# Tuning a nanobody against a bacterial antitoxin

The target is the antidote component of a bacterial toxin-antitoxin system.

Target sequence: MTDWQDRISIDPNVCHGRPCIKGTRIWVSLIVDNLAEGISEQELLAAYPQLTIEDIRAALAYAAEMTRERIIPIPAKATGA

Starting nanobody, numbered sequentially along its chain: QVQLVESGGGLVQAGGSLRLSCAASESIIFFFSVGWFRQAPGPEREFVATIRMLRGRTYYRNSVKGRFTISRDNAKNTVYLQMNNMKPEDTAVYYCAATQTGRYDDPAAYVYWGQGTQVTVSS

Computed backbone of the complex, before any changes:
């Protein structure tokens, strides 16, 4: 069992079946997307007191695993409207 | 269940102003983005404005930039769209939408939707 599997849940009754930090309603994607927007780990911990630094690292580990399992084509156009 | 409720729509004369509100049934900081889309007669919902909940960064459709302002009040779980210098082309049903992930301008990325509020701009 990998470290992230202890901290992430996938439950149809929680977060619409999307990956969440176990024991919370916080989506893994919320964590990863905010980090990609430039929000720091410290800012996330302040905004979401139910999170630990280990939870943030588990979200990143889950995302890293997804990149090993799947290749997503790059769209022809970036957003800009 | 998450619910979004729009209010503040109505009839306004060209050049006038309206302020739309979107009240959420849960804390809005748990969304990645909240935004406004609109649908005039035609098949597509058109991006209007989006705000990133934590960063506060805003994005606007070019045709509303400088006239519309999106903002939030975290204590009231509410997102606002201030619409100034309104034009007949702004006439549409305006929808509040929220998402936990994805692109700011793609309606397919938005998971939660309000029922919409009619905005009509008379010439």
């Amino acid at each position: 069992m990998t470290d992230w599997q202890d901290r992430i849940s996938i439950d149809p009754n929680v977060c619409h079946g999307r990956p969440c930090i176990k024991g919370t309603r916080i989506w893994v994607s919320l964590i990863v997307d905010n980090l990609a927007e430039g929000i720091s780990e410290q800012e996330l911990l302040a905004a979401y007191p139910q999170l630990t630094i280990e939870d943030i690292r588990a979200a990143l580990a889950y995302a890293a695993e997804m990149t090993r399992e799947r290749i997503i084509p790059i769209p022809a156009k970036a957003t800009g409207a | 269940q998450v619910q979004l409720v729009e209010s503040g729509g109505g009839l306004v004369q060209a050049g006038g102003s309206l302020r739309l509100s979107c009240a959420a049934s849960e804390s809005i900081i748990f969304f990645f983005s909240v935004g406004w889309f609109r649908q005039a007669p035609g098949p597509e919902r058109e991006f209007v404005a989006t705000i990133r909940m934590l960063r506060g960064r805003t994005y606007y459709r070019n045709s509303v930039k400088g006239r519309f302002t999106i903002s939030r009040d975290n204590a009231k779980n509410t997102v606002y769209l201030q619409m100034n210098n309104m034009k007949p082309e702004d006439t549409a049903v305006y929808y509040c939408a929220a998402t936990q992930t994805g692109r700011y301008d793609d309606p397919a990325a938005y998971v939660y939707w309000g029922q919409g509020t009619q905005v009509t701009v008379s010439s």

Nothing here has been tested at the bench: all structures and effects on binding are a model's predictions.

## Trial 1

The nanobody takes Phe30Asn, Phe32Lys, Leu54His and Arg103Leu. Its Phe32 rests against target Asp33, Asn34 and Glu37, and its Leu54 against target Asn34, Ile39, Ala47 and Tyr48. Phe30 grazes target Leu30, while Arg103 has no stable partner.

Prediction places this variant far below the starting design, our first baseline. No reliable pose emerges, but putting polar side chains in place of three hydrophobic ones probably costs packing.

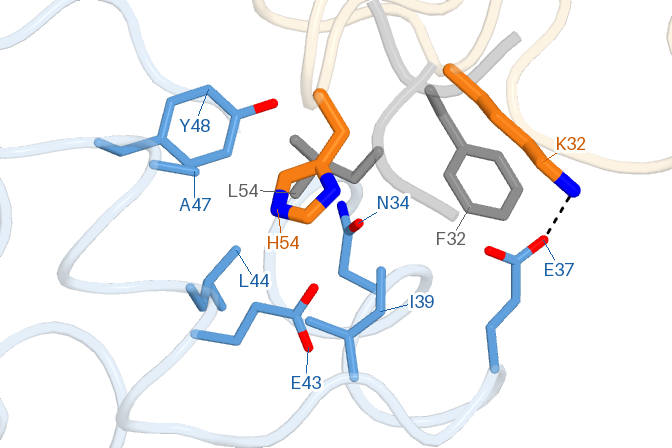
Leu54His and Phe32Lys near target Asn34, Glu37, Ile39 and Tyr48, with old side chains gray, new ones orange and target residues blue. Throughout, dashed lines are the polar contacts of just the one model drawn; the text follows the consensus of the predictions, so the two can differ.

## Trial 2

Leu54Pro changes the same CDR2 leucine, and Thr101Arg replaces a CDR3 threonine that hydrogen-bonds to target Asp33.

The predicted outcome is a large loss of binding. The complex cannot be modelled with confidence; proline may distort its loop, or arginine may be too long for the space.

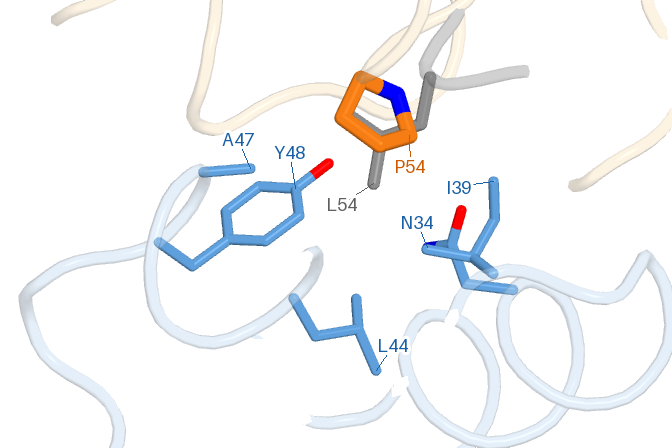
Leu54Pro beside target Asn34, Ile39, Ala47 and Tyr48.

## Trial 3

Next come Phe31Leu and Gln100Asn. Phe31 brushes target Leu30, while Gln100 lies against target Trp27 and makes a backbone hydrogen bond to target Ser29.

In the model, this mutant looks like a step backward. Its placement is uncertain, so contacts cannot say why.

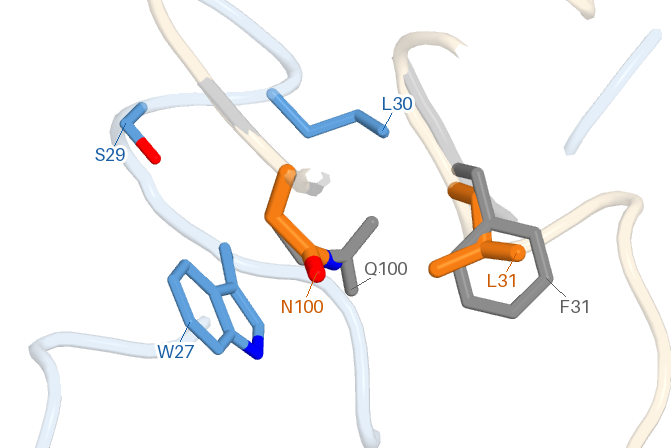
Gln100Asn and Phe31Leu with target Trp27, Ser29 and Leu30.

## Trial 4

Phe30Leu, Phe32Trp and Leu54His revisit the three contacting positions of trial 1. Asp105Asn alters a residue with no lasting target contact.

Together, these mutations are predicted to weaken binding sharply, and no dependable pose appears. Both CDR1 replacements are hydrophobic this time, so suspicion falls on the shared histidine, although tryptophan's bulk could also matter.

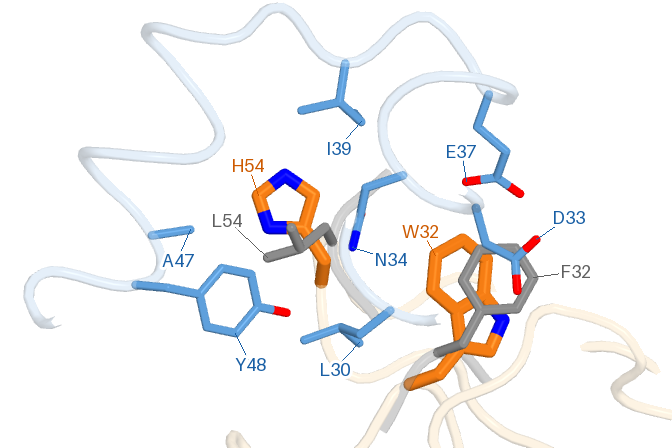
Leu54His and Phe32Trp near target Asp33, Asn34, Glu37 and Ile39.

## Trial 5

Leu54Glu puts a charge where leucine meets the target's Ile39 patch. Tyr112Trp enlarges a CDR3 ring that leans on target His16.

The modelled binder underperforms the baseline. Its pose is unresolved, but a carboxylate would plausibly be costly to bury on that mostly nonpolar patch.

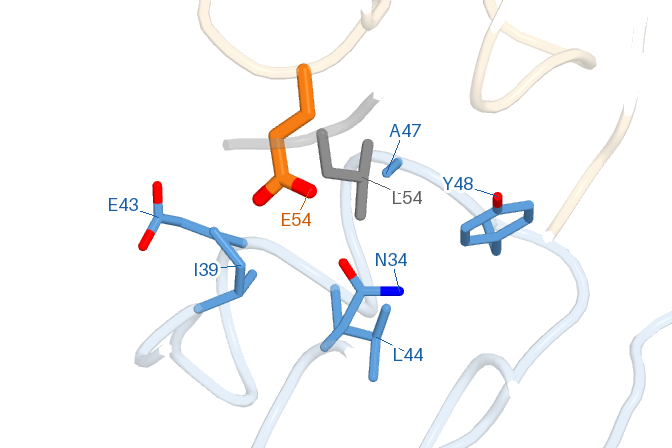
Leu54Glu beside target Ile39, Glu43, Ala47 and Tyr48.

## Trial 6

This trial pairs Ile29Leu with Val111Leu. In CDR1, the backbone of Ile29 hydrogen-bonds to target Tyr48; in CDR3, Val111 has no consistent contact.

The computation ranks the pair above the baseline, and both are carried forward. Leu29 keeps the hydrogen bond, and Leu111 now reaches target Trp27. That added hydrophobic contact is a likely contributor, though neither mutation is tested alone.

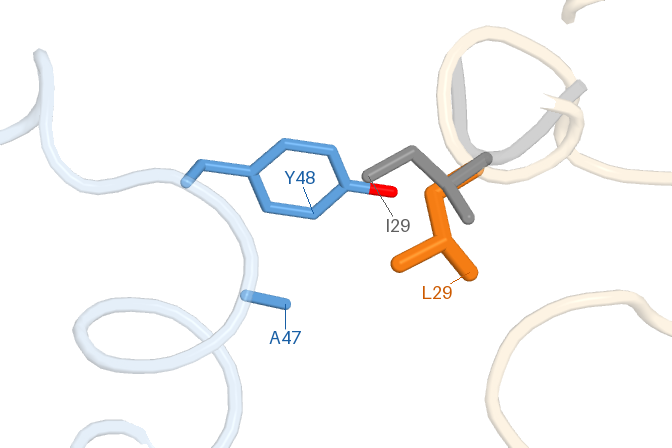
Ile29Leu next to target Ala47 and Tyr48.

## Trial 7

Phe31Tyr and Phe32Tyr add hydroxyls to two CDR1 rings, the first skimming target Leu30 and the second covering target Asp33, Asn34 and Glu37.

The expected result is a loss of binding. Tyr31 stays peripheral and Tyr32 gains a hydrogen bond to target Glu37, but binder Leu54 loses touch with target Asn34. The new bond may not repay the disturbed packing.

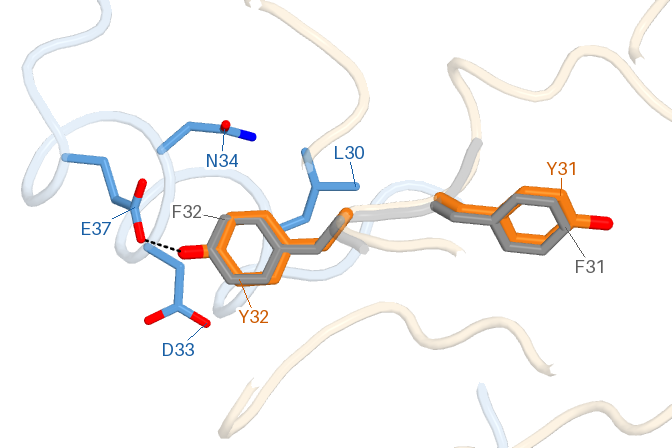
Phe32Tyr and Phe31Tyr with target Leu30, Asp33, Asn34 and Glu37.

## Trial 8

Gln100Asn shortens the side chain lying on target Trp27, and Arg103Tyr changes an unengaged CDR3 residue.

Honestly, the prediction looks like a wash, so the baseline stays. Asn100 holds target Trp27 and adds a backbone hydrogen bond to target Ser29, while Tyr103 finds no partner. Gains may be offset by losses, including the bond from binder Thr101 to target Asp33.

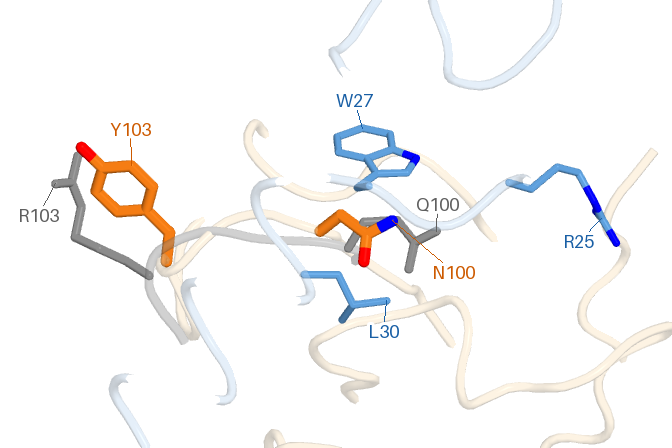
Gln100Asn and Arg103Tyr with target Arg25, Trp27 and Leu30.

## Trial 9

Phe32Leu, Arg55Gly, Gln100Asn and Gly102Thr span all three binding loops. Phe32 sits on the target helix carrying Asp33, which Gly102 just grazes, and Gln100 meets target Trp27. Arg55 hydrogen-bonds to the target backbone at Glu37 and Gly38 and lies along Ile39.

The set strengthens predicted binding and becomes the baseline. Leu32 settles against target Leu30 and Asp33, Thr102 also meets that aspartate, and Asn100 keeps the tryptophan contact. Gly55 gives up the arginine's bonds and Thr101 loses its own, but binder Arg57 forms a salt bridge with target Glu37. A better fit along the helix may explain the gain, which belongs to the group.

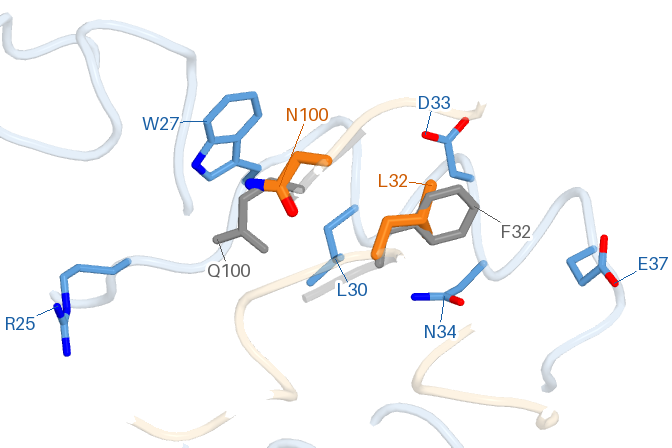
Phe32Leu and Gln100Asn near target Trp27, Leu30, Asp33 and Glu37.

## Trial 10

Arg103Tyr and Ala109Glu alter two CDR3 residues that do not regularly touch the target.

In the calculation, the binder performs like the baseline, and neither mutation is kept. Binder Tyr112 gains contact with target His16, but both new side chains remain unengaged, probably explaining the tie.

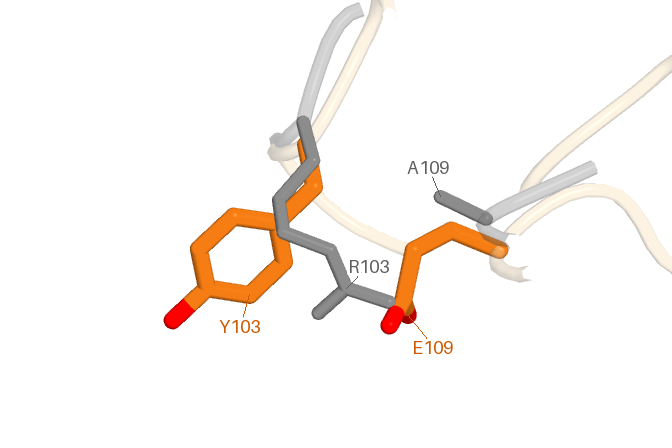
Arg103Tyr and Ala109Glu, with no target residue close enough to draw.

## Trial 11

Leu29Trp and Leu32Tyr swap two leucines for aromatics. Leu29 currently nestles against target Tyr48, and Leu32 against target Leu30 and Asp33.

The model puts this pair far below the baseline. Trp29 adds target Ala47, Tyr32 trades target Leu30 for Asn34, and binder Leu54 shifts from target Tyr48 to Leu44. The larger rings may disrupt a fit that suits leucine.

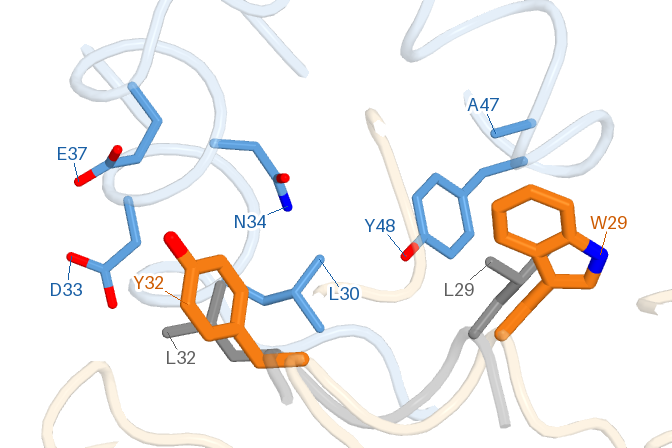
Leu32Tyr and Leu29Trp with target Leu30, Asp33, Ala47 and Tyr48.

## Trial 12

Met53Ile in CDR2 joins Arg103Tyr in CDR3. Neither original residue has a persistent target contact.

The computed outcome is a gain in binding, and both mutations enter the baseline. Neither new residue engages the target, so contacts do not explain it. Arg103Tyr has appeared in two ties, hinting that Ile53 helps, perhaps by shaping its loop, but no variant isolates it.

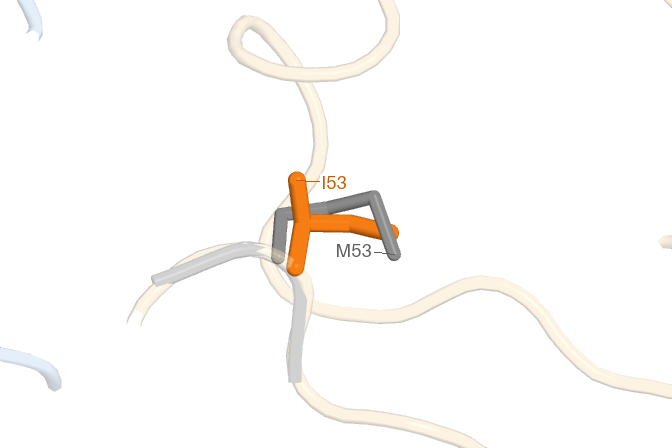
Met53Ile, with no target residue within drawing range.

## Trial 13

Glu26Tyr replaces a CDR1 glutamate that forms a salt bridge with target Arg25. Thr102Lys changes a residue now only brushing target Asp33.

As modelled, the mutant looks like a big step backward. Tyr26 rests on target Arg25 without pairing charges, and Lys102 makes no salt bridge in return. The lost charge pair is a likely cause, along with binder Leu32 slipping off target Leu30.

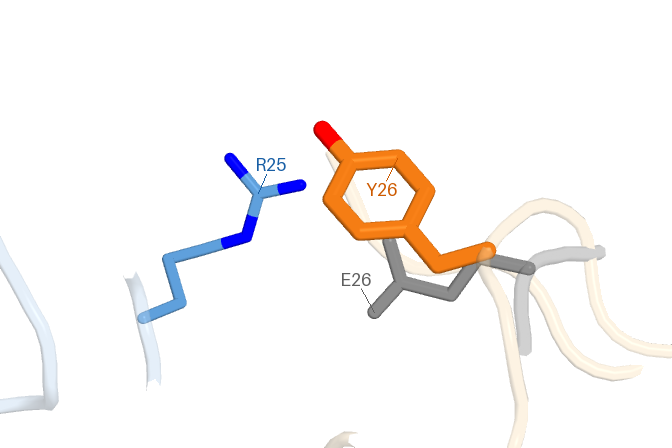
Glu26Tyr beside target Arg25.

## Trial 14

Leu54Phe enlarges the residue touching target Asn34, Ile39 and Ala47. Tyr112Phe removes the hydroxyl from a tyrosine that now hydrogen-bonds to target His16.

These mutations greatly weaken predicted binding. Phe112 still touches the histidine but loses the bond, while Phe54 spreads onto target Glu43 and Leu44. The missing bond, crowding by the larger ring, or both could be responsible.

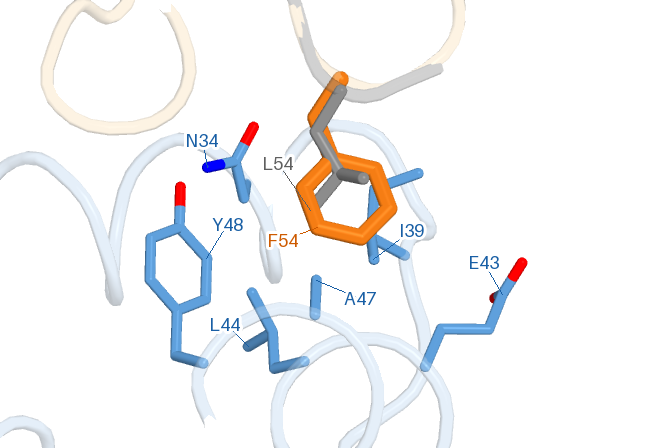
Leu54Phe among target Asn34, Ile39, Glu43, Leu44 and Ala47.

## Trial 15

The mutations are Leu32Phe, Arg52Met, Leu54Val and Leu111Met. Arg52 forms a salt bridge with target Glu37, and the three leucines meet the target around Leu30, Ile39 and Trp27, respectively.

This binder is predicted to underperform the baseline. Phe32 and Val54 broaden their contacts, but Met52 and Met111 hardly reach their partners. Losing the salt bridge and the tryptophan packing probably outweighs the additions.

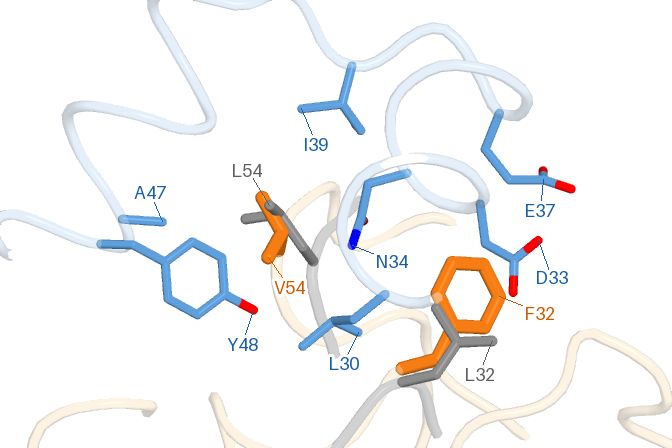
Leu54Val and Leu32Phe near target Leu30, Asn34, Ile39 and Tyr48.

## Trial 16

Leu29Phe changes the residue against target Tyr48, and Leu54Ile the one against target Asn34, Ile39 and Ala47.

Prediction ranks the variant below the baseline. Both residues keep their partners, with Phe29 adding target Ala47 and Ile54 adding target Tyr48. The contacts offer no clear explanation; leucine's shape may simply fit better.

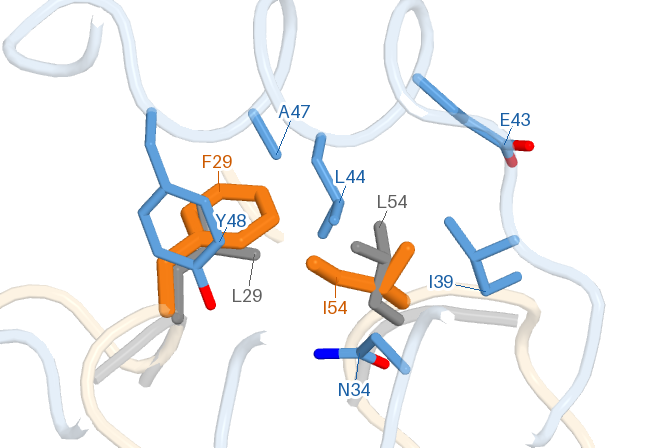
Leu54Ile and Leu29Phe with target Asn34, Ile39, Ala47 and Tyr48.

## Trial 17

Glu26Val, Asn100His, Leu111Phe and Tyr112Phe arrive together. Glu26 pairs with target Arg25, Asn100 and Leu111 share target Trp27, and Tyr112 bonds to target His16.

The modelled result is a steep loss of binding. His100 stays on the tryptophan, but Phe111 moves to target His16, and Val26 and Phe112 disengage. Giving up several anchors at once is the likely problem.

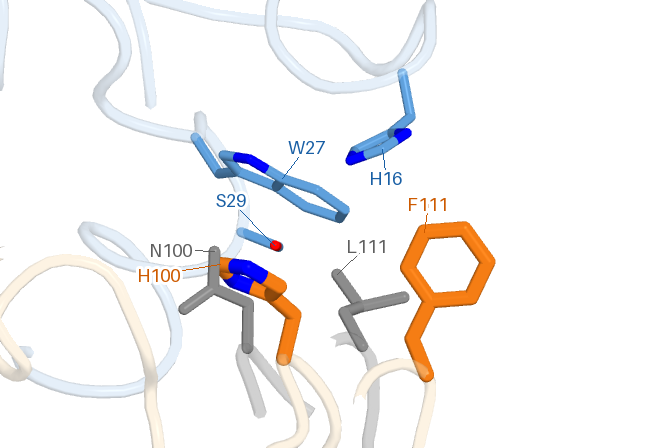
Asn100His and Leu111Phe near target His16, Trp27 and Ser29.

## Trial 18

Glu26Gln neutralizes the partner of target Arg25. Leu32Pro, Leu54Asp and Leu111Met replace the leucines on target Leu30, Ile39 and Trp27.

The combination is expected to weaken binding severely, and the model finds no convincing pose. A lost charge pair, a proline-constrained loop and an acid facing nonpolar surface could each contribute.

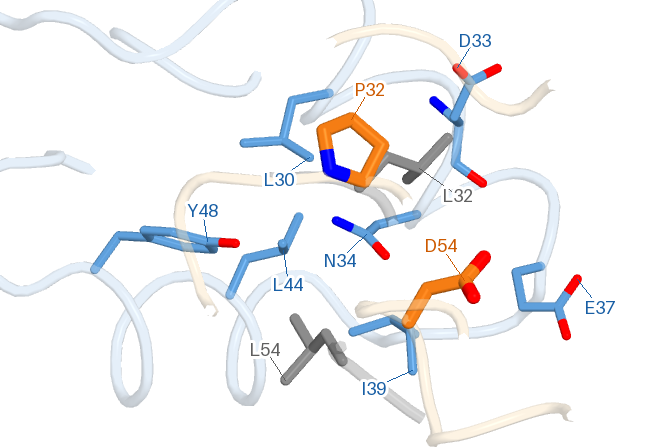
Leu54Asp and Leu32Pro, laid onto the earlier design's pose, with target Leu30, Asp33, Ile39 and Tyr48.

## Trial 19

Leu29Asn makes the residue on target Tyr48 polar. Gly55Ser adds a side chain where glycine skims target Ile39.

Computationally, this mutant looks like a setback. Asn29 keeps its contacts and Ser55 gains a hydrogen bond to target Glu37, so contacts alone do not account for it. Asparagine may be a poorer partner than leucine for the aromatic ring.

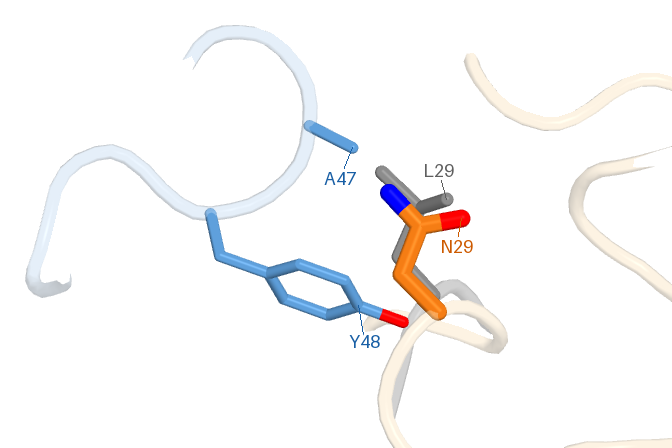
Leu29Asn beside target Ala47 and Tyr48.

## The final design

The best design is the baseline from trial 12, predicted to be far better than the start. It carries Ile29Leu, Phe32Leu, Met53Ile, Arg55Gly, Gln100Asn, Gly102Thr, Arg103Tyr and Val111Leu, and its interface is modelled with moderate confidence.

Final sequence: QVQLVESGGGLVQAGGSLRLSCAASESILFFLSVGWFRQAPGPEREFVATIRILGGRTYYRNSVKGRFTISRDNAKNTVYLQMNNMKPEDTAVYYCAATNTTYYDDPAAYLYWGQGTQVTVSS

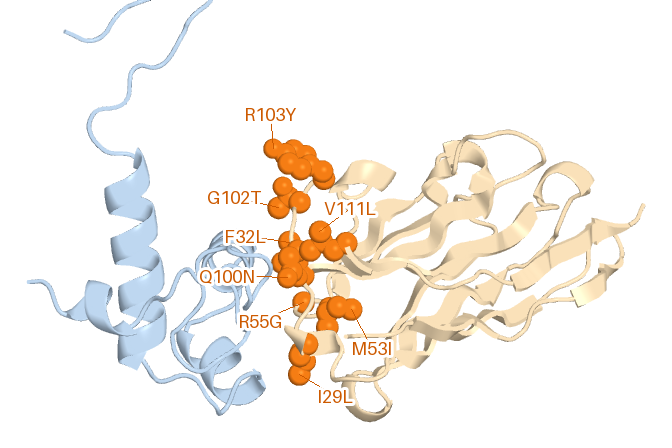
The final complex, with the target pale blue, the binder pale orange and side chains that differ from the start as orange spheres.

## What this target wants

Mutations always come in groups here, so preferences at single positions are inferences.

The predictions favor leucine at four binder positions: 29 against target Tyr48, 32 against target Leu30 and Asp33, 54 against target Asn34, Ile39 and Ala47, and 111 against target Trp27. Binder Asn100 shares that tryptophan, and binder Phe30 covers target Arg25 and Ile26.

They also favor matched polar partners around this packing: an acid at binder position 26 for target Arg25, arginines at 52 and 57 for target Glu37, and tyrosine at 112 to hydrogen-bond with target His16.

They argue against removing those partners, placing aromatics at binder positions 29 or 32, or replacing binder Leu54, where every alternative tried belongs to a losing variant. Extra contacts are no guarantee either, since several variants touch more of the target and are still predicted to bind worse.